# Fitting a minibinder to a prenyltransferase alpha subunit

The binder covers a largely helical surface where aromatic side chains lie among amides and positively charged groups. This surface belongs to protein farnesyltransferase/geranylgeranyltransferase type-1 subunit alpha from Strongyloidea, and the sequence shown may be one domain of it.

Target sequence: MADGEEFCTSALYRDNPEWADVKPIYPTKEEDGAVRIAVTEQFRDAFAYLRAVIASGEMSSRVFLLTEDCIQLNPANYTLWQFRRELLKKLNVDLSNELKYLDDIIMQTPKNYQVCFTLRHHRRAVVELIGASAAKNELAFTASVIEDESKNYHAWQYRQWVLRHFVFAGDDVDNAVEAELSFTAKLLFEDPRNNSAWNNRYFVLQTNNKLGDPSTVDNEISLAKRFIEKMPHNESVWNYLAGILLGNGLSSRADVVAFVEDLYERTEASKRAPYLVIGGIP

Starting minibinder, 63 residues: MTEEEWIEIFKEYLEDYKENGNGELTPMELFEEFLDEIQSKQPVIPSEEVYDKFDELLIEFFQ

Predicted structure:
């Protein structure tokens, strides 16, 4: 049984003298009739005051705290989070505390896609307000999620957003590229078929215009060869290798051709690789 | 791929899942399988706008 006392211990806003100046706005009969949801008196009361302050445009500390009560009651309400974002800016709220608040809500909220979607959009907006100084923490956060769930697309997409907007736009991009390539290499050692990790390598190189740099391409070919030696039938690494050669094909590289011929001669495993069977060397 | 090509392919994937899937995947799991299928064939990176459209379609599909 959930702890129901947390939901039942709050006084109603209509009974609070500090809110006596606000005239609550309740749903009309038509609005109620369209949505047949059993709601508590507490829910109806808090959202009536929320409607009133949105209508008046009041942006004060008491309104900020009201949004927290409303979020506790319905954390998936997009309008509520949009209004809270306006309050964060107007009141100059400590944005580090807002990130901690989001972490707390995630811990309290059932895994619900709409809630997670709403919280993710809010987090991105908060990080945009903080700026580049947030990047280190957000990279560590996404790395932690990815190490636990290595194909979690929300974490990968958000990580790529942080990299593109703050890290690769900043100073010392070459070191940041190398650090991210090292991060993906660790994941690929653990799971050589992790297409999310291979795709992130491509993202890093393409976004930073490294696919035209011969030494970078040479390094990636060497890496791919090491993975292929251990698992020649691994379609993921062959597809990655073809991708970084930008449509020139595997035969455009004499070192790749020699590697494939040697591999075929030694193991017959090259016969099972889709690029070797399909004639990926013209 | 263009935004329109991404959206069309994803809509087709959702329709196939509705007709032929077992119905047990969460929205996140379904999308992870979609991306893994596309990216297993070639490295491709959706834009932020395309990701937003995917989220909208997932919400609509699972409502």
């Amino acid at each position: 049984m959930a702890d129901g006392e947390e939901f039942c211990t709050s006084a109603l806003y209509r009974d609070n003298p500090e809110w006596a100046d606000v005239k609550p706005i309740y749903p009309t009969k038509e609005e109620d009739g369209a949505v047949r949801i059993a709601v508590t008196e507490q829910f109806r009361d808090a959202f009536a005051y929320l409607r009133a302050v949105i209508a008046s445009g009041e942006m004060s500390s008491r309104v900020f705290l009201l949004t927290e009560d409303c979020i506790q009651l319905n954390p998936a309400n997009y309008t509520l989070w949009q209004f809270r974002r306006e309050l964060l800016k107007k009141l100059n709220v400590d944005l580090s505390n807002e990130l901690k608040y989001l972490d707390d809500i995630i811990m309290q909220t059932p895994k619900n896609y709409q809630v997670c979607f709403t919280l993710r959009h809010h987090r991105r907006a908060v990080v945009e307000l903080i700026g580049a100084s947030a990047a280190k923490n957000e990279l560590a956060f996404t790395a932690s999620v990815i190490e636990d769930e290595s194909k979690n697309y929300h974490a990968w997409q958000y990580r790529q957003w942080v990299l593109r907007h703050f890290v690769f736009a900043g100073d010392d991009v070459d070191n940041a590229v190398e650090a991210e390539l090292s991060f993906t290499a660790k994941l690929l050692f653990e799971d050589p078929r992790n297409n999310s990790a291979w795709n992130n390598r491509y993202f890093v190189l393409q976004t930073n215009n490294k696919l035209g740099d011969p030494s970078t391409v040479d390094n990636e070919i060497s890496l791919a060869k090491r993975f292929i030696e251990k698992m020649p039938h691994n379609e993921s690494v062959w597809n990655y290798l073809a991708g970084i050669l930008l449509g020139n094909g595997l035969s455009s590289r004499a070192d790749v051709v020699a590697f494939v011929e040697d591999l075929y001669e030694r193991t017959e495993a090259s016969k099972r690789a889709p690029y070797l069977v399909i004639g990926g060397i013209p | 791929m263009t935004e329109e090509e991404w959206i069309e392919i994803f809509k087709e994937y959702l329709e196939d899942y509705k007709e032929n899937g077992n119905g047990e995947l969460t929205p996140m799991e379904l999308f992870e399988e979609f991306l893994d299928e596309i990216q297993s064939k070639q490295p491709v990176i959706p834009s932020e706008e395309v990701y937003d459209k995917f989220d909208e379609l997932l919400i609509e599909f699972f409502q």

Every structure and every effect on binding here is computed, not measured. Each candidate makes one substitution in the parent, meaning the best design so far.

## 1. E32W

Problem: Binder E32, in helix 2, rests against target K151 and Y153. What happens when tryptophan takes its place?

Solution: Predicted affinity falls sharply, and the parent stays. The candidate cannot be placed reliably, so its contacts are unknown. A bulky, mostly nonpolar ring may be a poor match for this site.

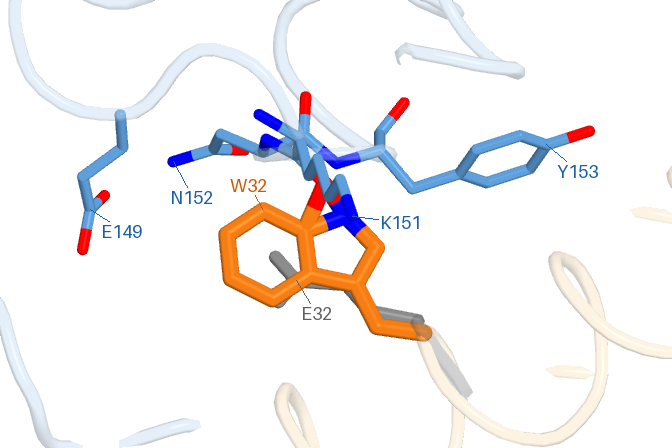
E32W, with the old side chain in gray, the new one in orange, and target E149, K151, N152 and Y153 in blue. The close-ups each come from a single predicted structure, whose polar contacts are dashed; the text counts only contacts that most of the models share.

## 2. Y51S

Problem: In helix 3, binder Y51 lies against target Y153 and Q157. How does serine, a hydroxyl without the ring, compare?

Solution: The candidate comes out behind in the prediction and is dropped. Its position on the target is uncertain, but losing the ring's broad contact surface is a plausible cost.

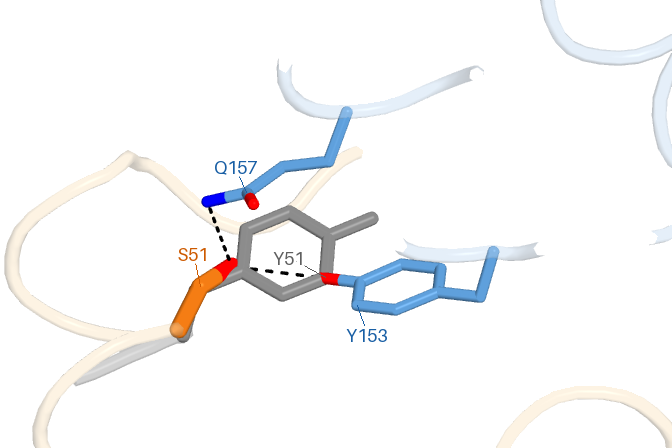
Y51S beside target Y153 and Q157.

## 3. E32L

Problem: Leucine replaces binder E32, the glutamate touching target K151 and Y153. What does a medium-sized hydrocarbon side chain do here?

Solution: It is predicted to destabilize the complex greatly and is not kept. No dependable binding arrangement emerges. Since leucine and tryptophan differ considerably in size, their shared hydrophobic character is the likelier trouble.

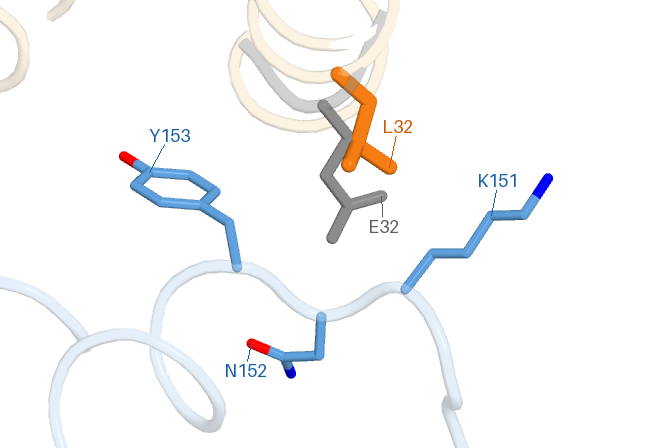
E32L with target K151, N152 and Y153.

## 4. D36E

Problem: Binder D36, in helix 2, forms a salt bridge with target K151 and a hydrogen bond with N195. What follows from lengthening it by one carbon to glutamate?

Solution: Predicted affinity is about level, so the parent stands. E36 keeps the bond to N195 but loses the salt bridge, which suggests that this ion pair is not essential.

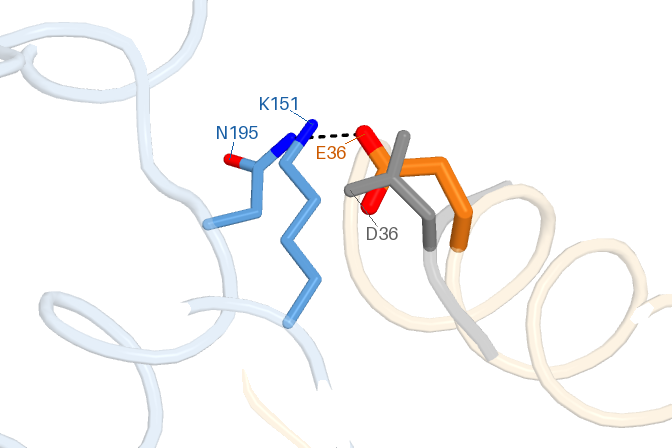
D36E near target K151 and N195.

## 5. L35I

Problem: Binder L35, in helix 2, leans on target Y153. Does it matter if isoleucine moves the branch closer to the backbone?

Solution: The prediction hardly changes, and leucine remains. I35 only grazes Y153, so close contact from this position appears to contribute little.

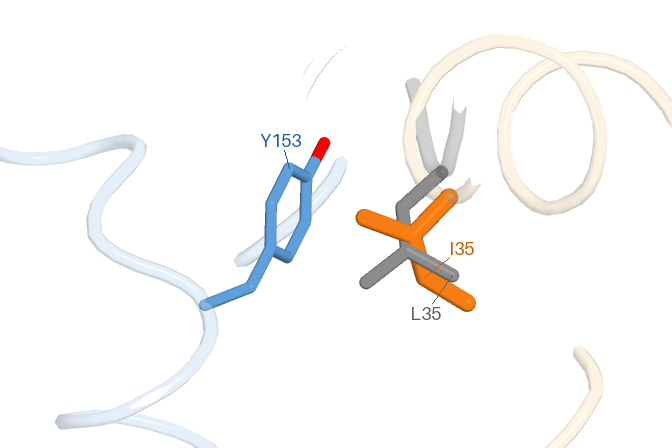
L35I next to target Y153.

## 6. Y51L

Problem: Leucine replaces binder Y51, whose side chain meets target Y153 and Q157. How does an aliphatic group compare with an aromatic one?

Solution: Predicted affinity falls, and the parent is retained. The modelled complex is too uncertain to read contacts from. With serine also behind, the position seems to need more than a hydroxyl or moderate hydrophobic bulk alone.

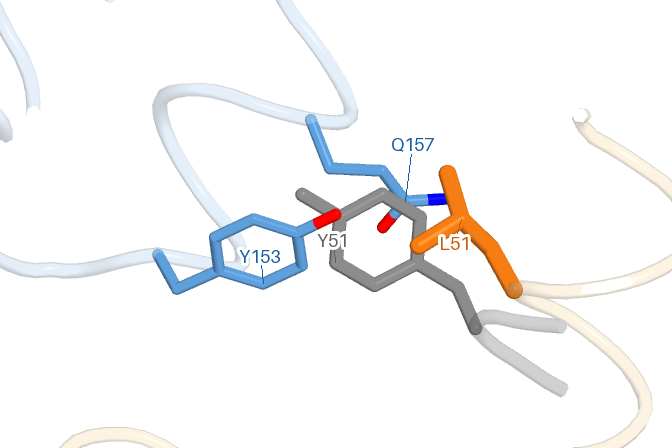
Y51L with target Y153 and Q157.

## 7. E32N

Problem: Binder E32, against target K151 and Y153, becomes asparagine. What is the effect of a shorter, neutral amide?

Solution: This candidate comes out ahead in the prediction and becomes the parent. N32 hydrogen-bonds to the backbone of target K151 and Y153 while still touching Y153. Binder F31 now reaches target H154, and binder D36 settles against K151 and hydrogen-bonds to Y153. Binder M28 lets go of target N152 and Y153. A short polar group probably suits the target backbone here, which would also fit the poor results with leucine and tryptophan.

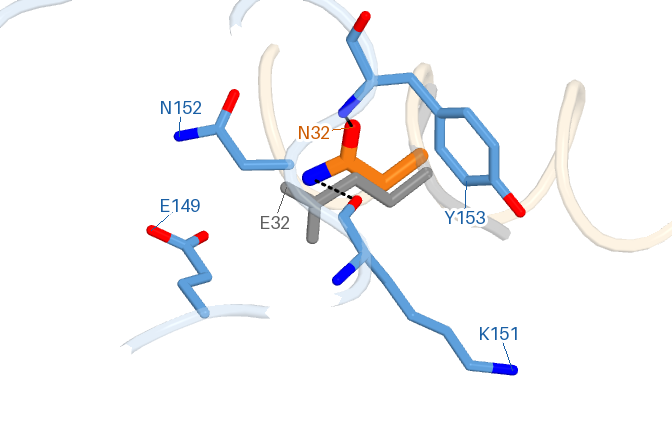
E32N alongside target E149, K151, N152 and Y153.

## 8. L35A

Problem: Binder L35 touches target Y153. What happens when it is trimmed to alanine?

Solution: The candidate roughly ties with the parent in the prediction and is not adopted. A35 still contacts Y153. Binder I45 gains contact with target Y202 and Q206, and binder Y51 with Y153, while binder N32 and D36 each give up some hydrogen bonding. These shifts may cancel out.

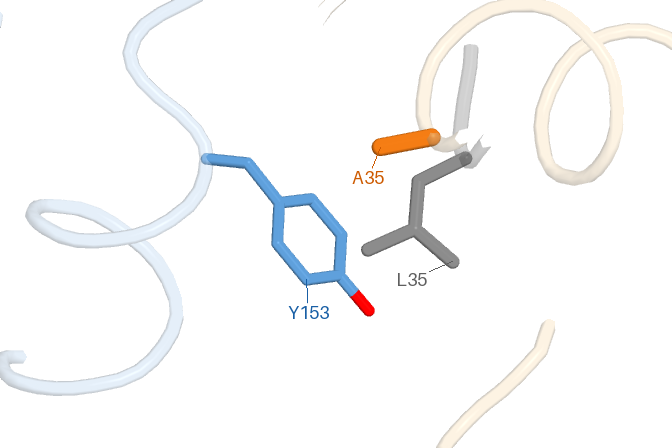
L35A beside target Y153.

## 9. M28K

Problem: In the parent, binder M28 of helix 2 sits against target Y113 and H154. How does a positively charged lysine fare there?

Solution: The substitution is predicted to destabilize the complex, so methionine stays. K28 forms a salt bridge with target E149 in place of the ring contacts. Binder F31 also leaves H154, and binder N32 loses its bond to K151 and its packing against Y153. The new ion pair apparently does not repay these losses.

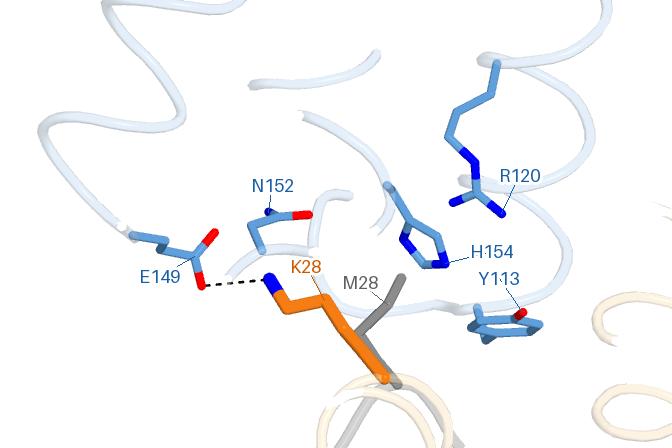
M28K among target Y113, R120, E149, N152 and H154.

## 10. L58V

Problem: Binder L58, in helix 3, rests on target Y113. What does the shorter, beta-branched valine change?

Solution: Predicted affinity rises greatly, and L58V joins E32N in the parent. V58 still touches Y113, while binder M28 loses contact with target H154 and binder D36 loses its hydrogen bond to target N195. These contacts do not explain the gain.

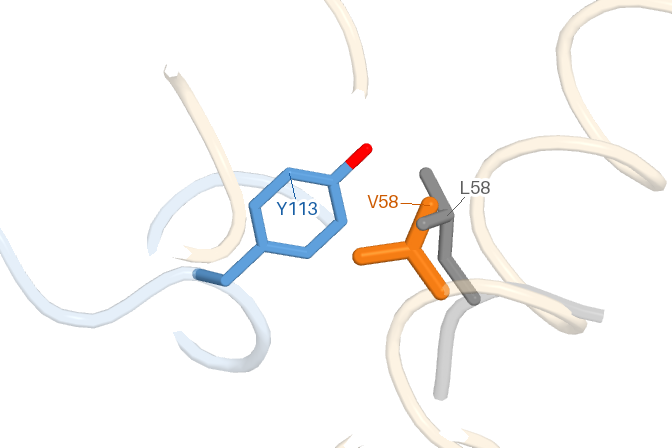
L58V next to target Y113.

## 11. I45L

Problem: Binder I45, in the loop between helices 2 and 3, nestles against target Y202 and F203. How does its isomer leucine compare?

Solution: Leucine comes out behind in the prediction and is discarded. L45 contacts target W156 and Q157 instead. Its neighbours rearrange too: binder P43 trades target G243 for N199, and binder V44 loses its backbone hydrogen bond to N199. Isoleucine's shape may help seat the whole loop.

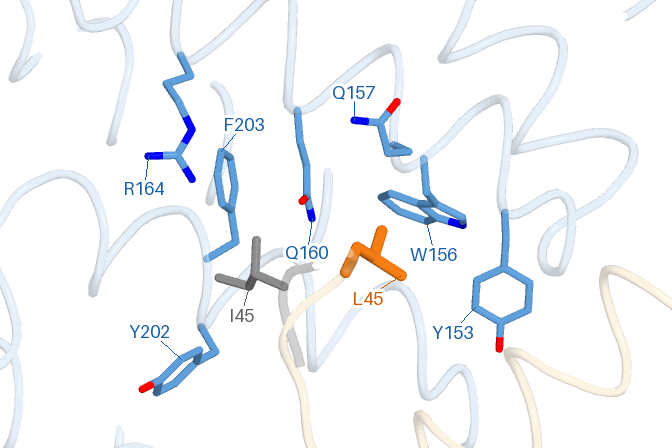
I45L with target residues including W156, Q157, Y202 and F203.

## 12. E48R

Problem: Binder E48, in helix 3, lies against target W161 and hydrogen-bonds to it. What follows when arginine reverses the charge?

Solution: A large fall in predicted affinity leaves the parent unchanged. R48 presses against target R124, bringing two positive charges together. Repulsion is the likely cause, perhaps compounded by losing the W161 interactions.

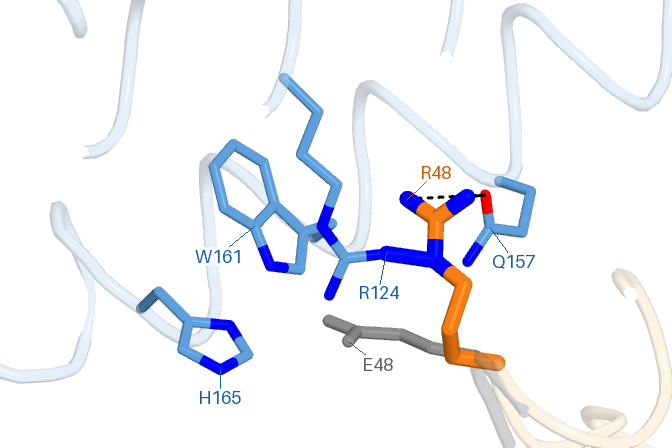
E48R near target R124, Q157, W161 and H165.

## 13. Q39F

Problem: Binder Q39, in helix 2, touches target Y153 and N199. What happens when its amide gives way to a phenyl ring?

Solution: Q39F is predicted to stabilize the complex and is carried forward. F39 has the same two partners, so the contacts alone do not settle why. A broad, rigid ring may fit against the target tyrosine better than a flexible amide does.

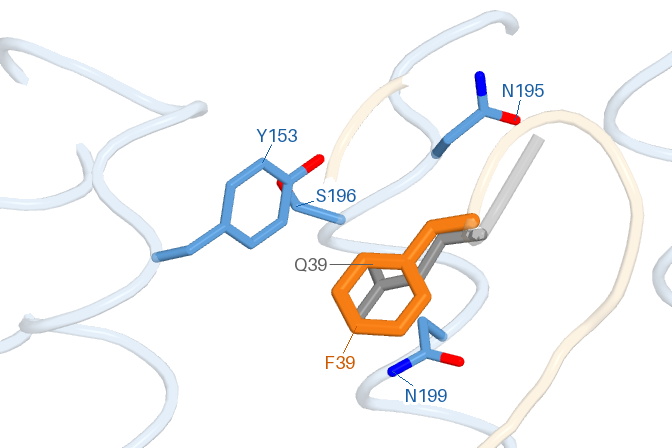
Q39F with target Y153, N195, S196 and N199.

## 14. Y51S

Problem: In a parent carrying E32N, Q39F and L58V, binder Y51 rests against target Q157. How does serine behave in this setting?

Solution: Predicted affinity falls again, and tyrosine is kept. S51 hydrogen-bonds to target Y153 and Q157, and binder F39 and P46 gain contacts, but binder N32 and D36 lose interactions with Y153. The new bonds seem insufficient to replace the large ring.

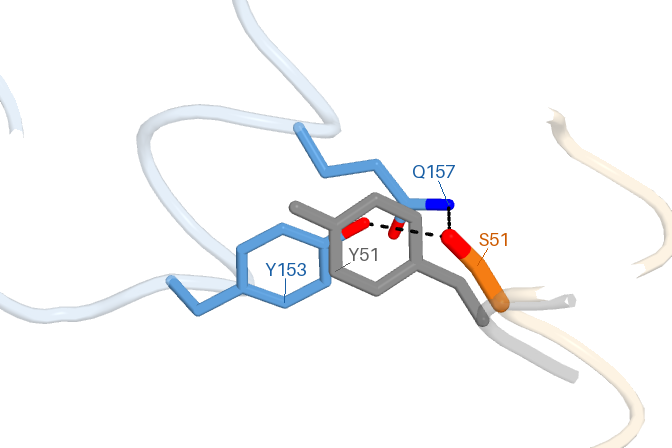
Y51S alongside target Y153 and Q157.

## 15. S40Q

Problem: Binder S40, in helix 2, makes a backbone hydrogen bond to target N239. What does a longer glutamine side chain do?

Solution: Predicted affinity stays about the same, and serine remains. Q40 keeps the bond and adds contact with target N195. An interaction made through the backbone probably depends little on the side chain.

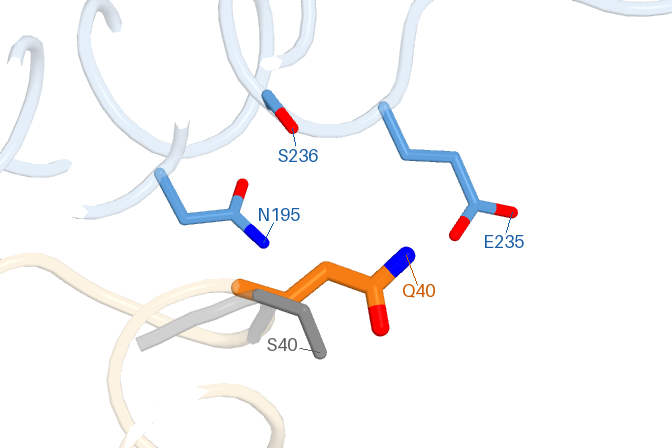
S40Q near target N195, E235 and S236.

## What the target wants

The best design is candidate 13, which combines E32N, Q39F and L58V. It comes out far ahead of the start in the prediction, with a confidently modelled interface.

Final sequence: MTEEEWIEIFKEYLEDYKENGNGELTPMELFNEFLDEIFSKQPVIPSEEVYDKFDELVIEFFQ

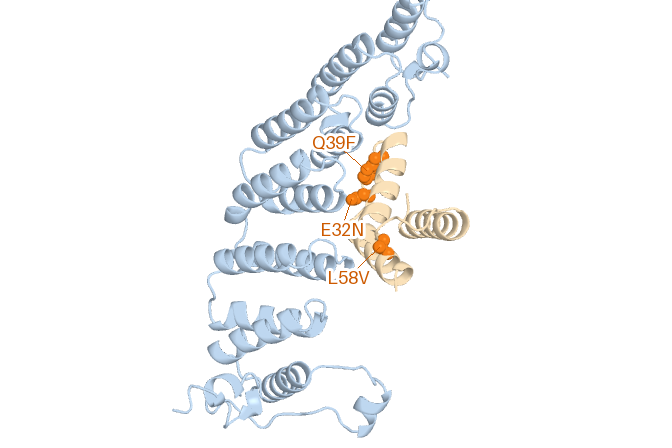
The final complex, with the target in pale blue, the binder in pale orange, and side chains that differ from the start as orange spheres.

Target Y153 is the hub of the modelled interface, surrounded by binder F31, N32, L35, D36 and F39. The predictions favor a short amide at position 32 that can bond to the target backbone, an aromatic ring at 39, and tyrosine at 51 against target Q157. Binder positions 35, 36 and 40 tolerate the substitutions tried.

Two aromatic patches take nonpolar partners. Target Y113 meets binder P27, M28, V58 and I59, with valine strongly favored over leucine at 58. Target Y202 and F203 meet the binder's loop, where isoleucine is preferred at 45.

The target's arginines pair with acids on helix 3: binder E48 with R164, D52 with R124, and D55 with R120. Of these, only position 48 is tested by substitution.

Overall, the predictions favor keeping those acids and avoiding large hydrophobic side chains at binder position 32, positive charge at 28 or 48, leucine at 45, and smaller replacements for the ring at 51.